Biochemist: The target is imidazole glycerol phosphate synthase subunit hisF1.

Target sequence: MLTKRIIACLDVKDGRVVKGTQFKNHKDMGDIIELARYYSQNGIDELVFYDIAASARKERISREWVSEVAKNINISFCVAGGIKSEEDAAELLANGADKISINSPALNDPSLITRLAKSFGVQCVVVGIDSFKDENGNLKVFQYTGDEKTSKHSGKSTLEWVKKVQDLGAGEIVLNMMNQDGVKNGYDLEQLEAVYKICKVPLIASGGAGKMEHFLEAFKLGIDGALAASVFHQKLIDIKELKIYLKNQGLSIRI

Starting binder: SDDDDEEDKPFLFNFLMKIAGMSEKELEDTLEEVEDVLDALEDAYDEASKSDSPEAEKLKKILMKKIDITDYMIIKIERAMLVF

Structural biologist: Every structure and outcome here is a computer prediction, unchecked by experiment.

Biochemist: Is the binder predicted to be weaker or stronger with R79Y?

Structural biologist: Stronger. In the binder's third helix, R79 forms a salt bridge with target D11 and rests against Y50 and I52. Tyrosine hydrogen-bonds to D11 instead, keeps that packing and reaches target Y144. The ring probably suits these partly aromatic surroundings better. R79Y is carried forward.

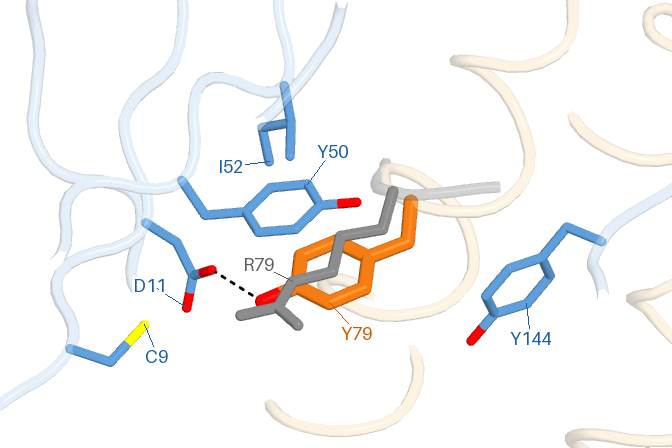
R79Y near target D11, Y50, I52 and Y144, with the old side chain gray, the new one orange and target residues blue. Throughout, dashed lines are the polar contacts of just the one model drawn; the text goes by what most predictions agree on, which may be fewer bonds.

Biochemist: Is modelled binding preserved, improved or reduced following D68M and E78Y?

Structural biologist: Greatly reduced. In the third helix, D68 pairs with target K184 and hydrogen-bonds to Q234, while E78 pairs with target K13. Neither replacement can form those salt bridges, but the variant has no reliable placement, so I can't apportion the blame.

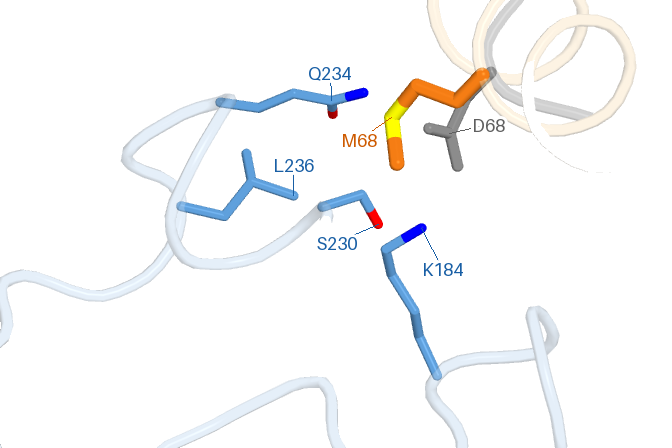
D68M near target K184 and Q234, with the variant overlaid on the earlier pose.

Biochemist: Is predicted binding gained or reduced with E78K and L82S?

Structural biologist: Sharply reduced, and the model is unsure where the binder sits. Lysine would put a positive charge beside target K13, and serine removes the leucine that leans on target I52. Either could be responsible.

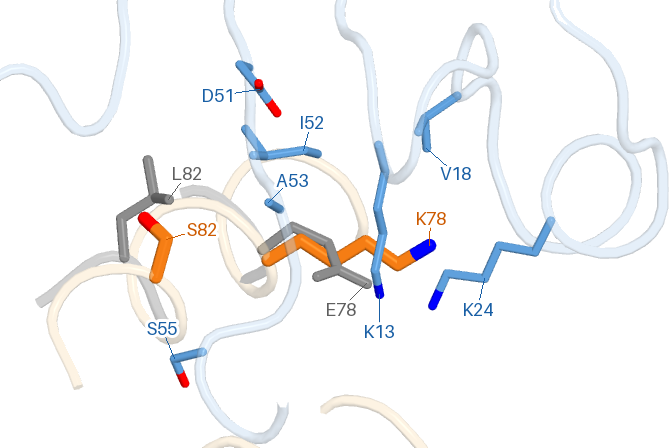
E78K and L82S near target K13 and I52, with the variant overlaid on the earlier pose.

Biochemist: True or false: G21F would boost the binder's predicted affinity.

Structural biologist: False; it goes down. G21, in the binder's first helix, makes backbone hydrogen bonds with target D147 and E148. Phenylalanine contacts target S151 and H153 but loses those bonds, perhaps because its ring is too bulky for so close an approach.

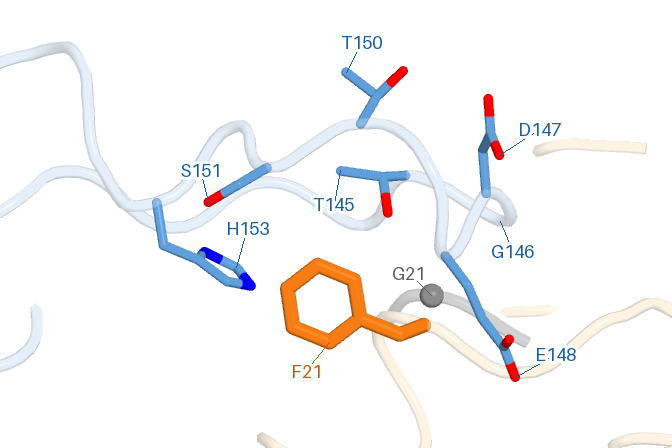
G21F near target D147, E148, S151 and H153.

Biochemist: Would you expect a weaker or stronger binder with Y79R and F84Y?

Structural biologist: Weaker. Arginine regains the salt bridge to target D11 but gives up Y144. At the binder's tip, F84 rests on target G146, whereas tyrosine only grazes that area. Undoing R79Y probably explains some of the loss; the effect of F84Y alone is unknown.

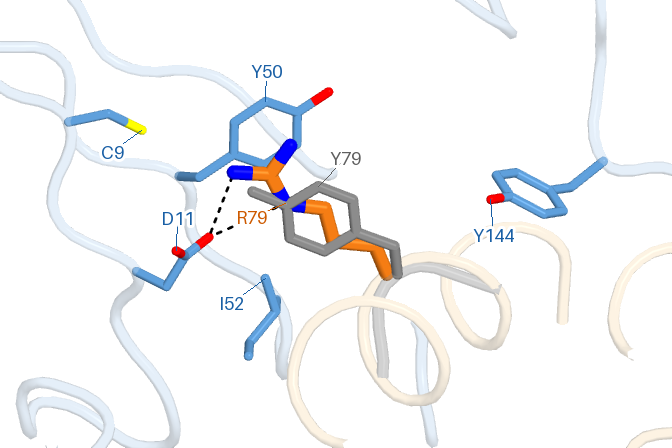
Y79R near target D11, Y50, I52 and Y144.

Biochemist: Does Y72Q preserve, improve or reduce computed binding?

Structural biologist: It reduces it greatly. Y72, in the third helix, hydrogen-bonds to target D181 and lies against D181 and G182. Glutamine merely brushes that loop, and binder A20 and G21 also lose backbone bonds to the target. A broad ring here may steady the wider interface.

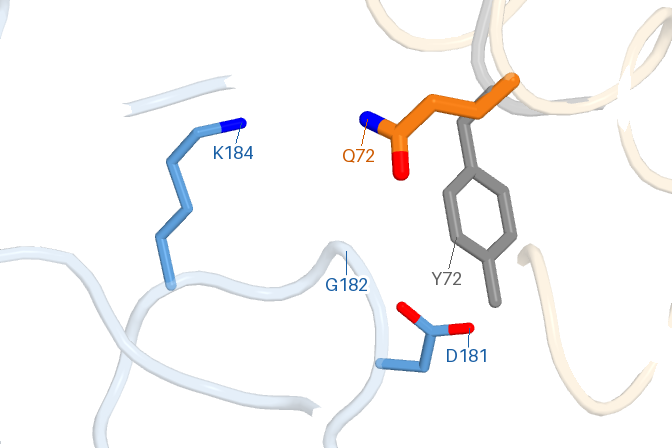
Y72Q near target D181, G182 and K184.

Biochemist: With G21V and Y72W, is binding predicted to be gained or reduced?

Structural biologist: Gained. Valine, smaller than phenylalanine, keeps the backbone bond to target D147 and adds packing against D147, E148 and S151. Tryptophan still covers target D181 and G182 and hydrogen-bonds to D181. Binder Y45 also picks up target F23. I can't credit either edit alone, and both join R79Y in the best design so far.

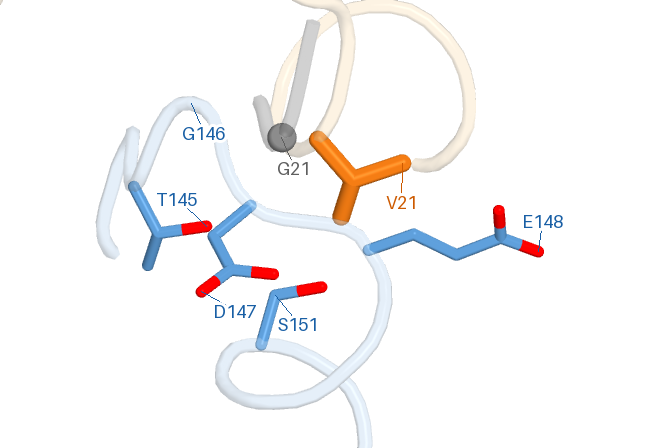
G21V near target D147, E148 and S151.

Biochemist: True or false: E78L would raise the modelled affinity.

Structural biologist: False; it stays about level. Leucine loses the salt bridge to target K13 but still lies against K13 and I52, suggesting that the charge is dispensable when the packing survives. The best design so far keeps E78.

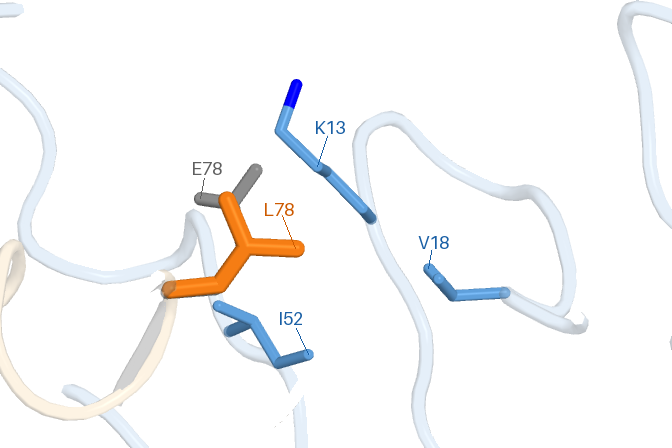
E78L near target K13, V18 and I52.

Biochemist: Weaker or stronger in the predictions: the binder with L16K and Y45D?

Structural biologist: Much weaker. L16, in the first helix, nestles against target F142 and M178. Lysine stays by M178 and pairs with D181, but leaves F142. In the second helix, aspartate loses Y45's contact with target F23. The binder shifts, and its I19 leaves target Y144. The new salt bridge seems a poor trade for hydrophobic packing, though the edits can't be separated.

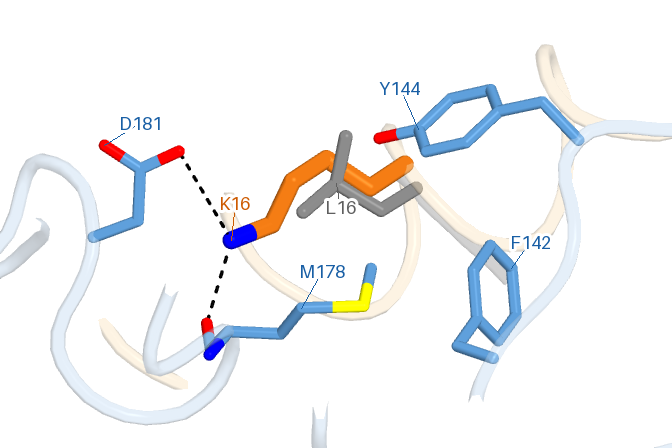
L16K near target F142, M178 and D181.

Biochemist: Is predicted binding preserved, improved or reduced following E78I and A80S?

Structural biologist: Reduced. Isoleucine leaves target K13, touching D11, V18 and I52, while serine meets target Y144 as alanine does. The binder moves, separating its L16 from target F142 and its I19 from Y144. Isoleucine's branching or serine's polarity might be the cause, but the contacts don't settle it.

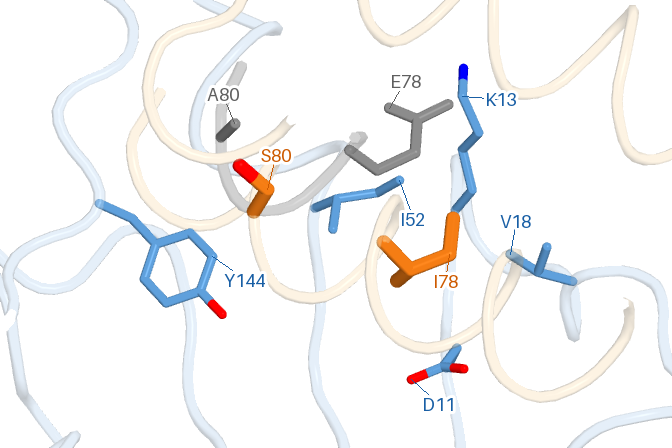
E78I and A80S near target D11, K13, V18, I52 and Y144.

Biochemist: Is binding gained or reduced in the model with E42S?

Structural biologist: Neither; it's essentially unchanged. E42, in the second helix, only skims target F23 and K24. Serine touches target T21, while binder I75 loses target V18. The position looks peripheral, and E42 stays.

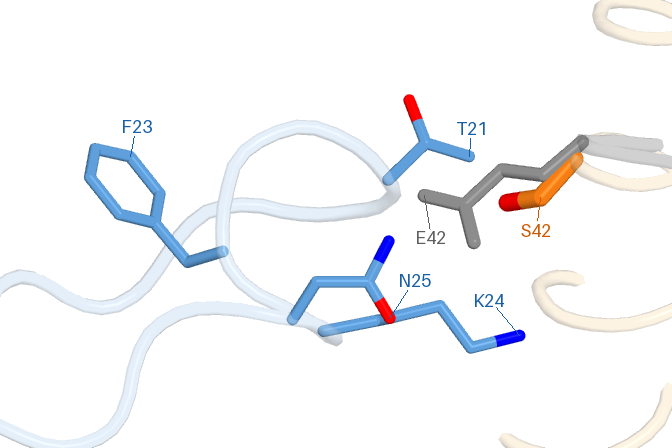
E42S near target T21, F23 and K24.

Biochemist: True or false: M17F with I75Q would boost computed affinity.

Structural biologist: False; it falls. In the first helix, phenylalanine keeps methionine's contact with target F142 and adds F132. In the third, glutamine swaps isoleucine's packing on target D11, V18 and K19 for a hydrogen bond to D11. I suspect the lost packing, but neither edit appears alone.

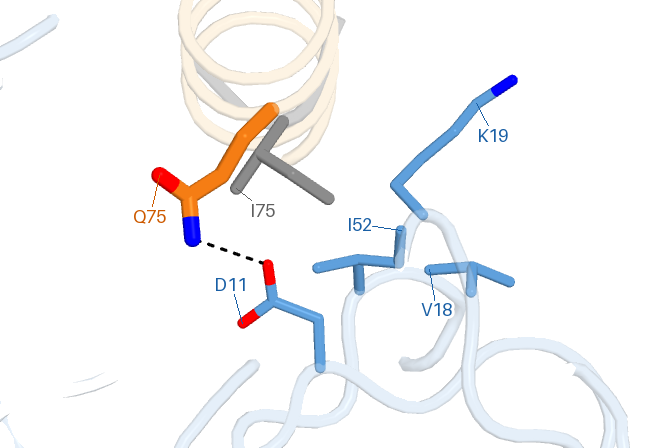
I75Q near target D11, V18 and K19.

Biochemist: Is the binder expected to be weaker or stronger with M17D and I19E?

Structural biologist: Far weaker, with no dependable binding position. Binder M17 and I19 lie against target F142 and Y144, respectively. Carboxylates are costly to bury against aromatic rings, which plausibly explains the result for the pair.

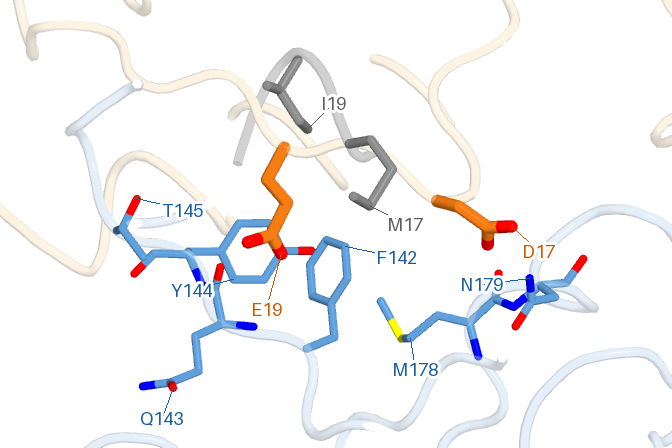
M17D and I19E near target F142 and Y144, with the variant overlaid on the earlier pose.

Biochemist: Following F84G, is modelled binding preserved, improved or reduced?

Structural biologist: Greatly reduced. The binder's terminal ring rests on target G146, whereas glycine hardly reaches the target, just brushing Y144. The binder shifts: its L16 and I19 leave target F142 and Y144, and its E78 approaches the like-charged target D11. The ring may help hold the whole arrangement in register.

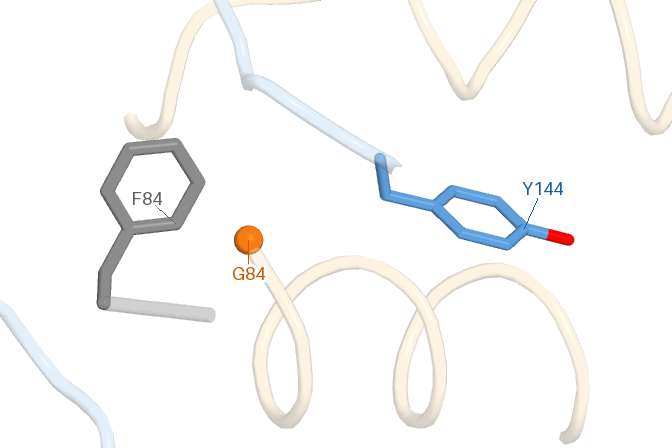
F84G near target Y144, with the old binder overlaid on the new pose.

Biochemist: Is predicted binding gained or reduced with D5N and S23P?

Structural biologist: Gained. D5, early in the first helix, has no lasting target contact, but asparagine sits against target V183 and hydrogen-bonds to the backbone of K184. In the loop after that helix, S23 grazes target G146, while proline rests on E148. Either new contact could help, and both edits are kept.

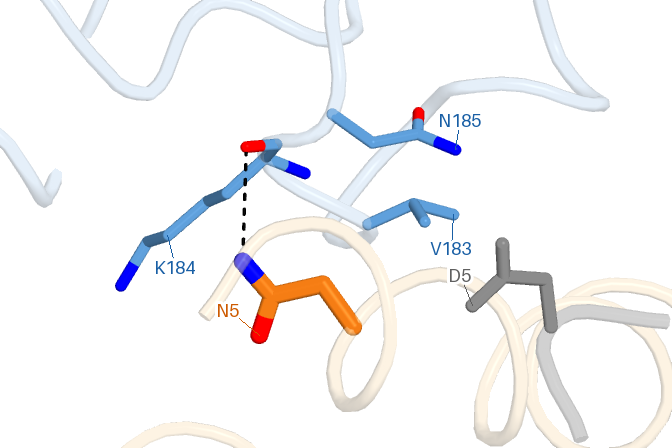
D5N near target V183, K184 and N185, with the old binder overlaid on the new pose.

Biochemist: Which design is best overall?

Structural biologist: The one carrying D5N, G21V, S23P, Y72W and R79Y. It is predicted to bind far better than the starting design, and the model is confident of its interface.

Final binder: SDDDNEEDKPFLFNFLMKIAVMPEKELEDTLEEVEDVLDALEDAYDEASKSDSPEAEKLKKILMKKIDITDWMIIKIEYAMLVF

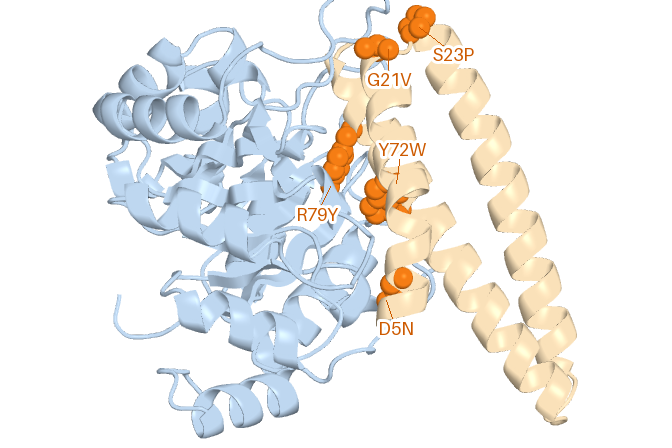
The final complex, with the target pale blue, the binder pale orange and side chains that differ from the start as orange spheres.

Biochemist: What does this target want from a binder?

Structural biologist: The predictions favor a nonpolar first-helix face, with binder L16, M17, I19 and A20 against target F142, Y144 and M178. They favor a compact residue at binder 21 that preserves backbone bonding near target D147. In the third helix, they favor rings that also donate hydrogen bonds: tryptophan or tyrosine at 72 for target D181, and tyrosine at 79 for target D11. Binder F84 should stay over target G146.

With less certainty, since the evidence comes from paired edits, they favor hydrophobic side chains at binder 75 and 82, aspartate at 68 facing target K184, asparagine at 5 and proline at 23. Binder 78 accepts glutamate or leucine, and 42 accepts glutamate or serine.

They disfavor phenylalanine at binder 21, losing the rings at 72 or 84 and, probably, putting charges on the first helix's nonpolar face. A new salt bridge or hydrogen bond doesn't appear to make up for lost packing on this surface.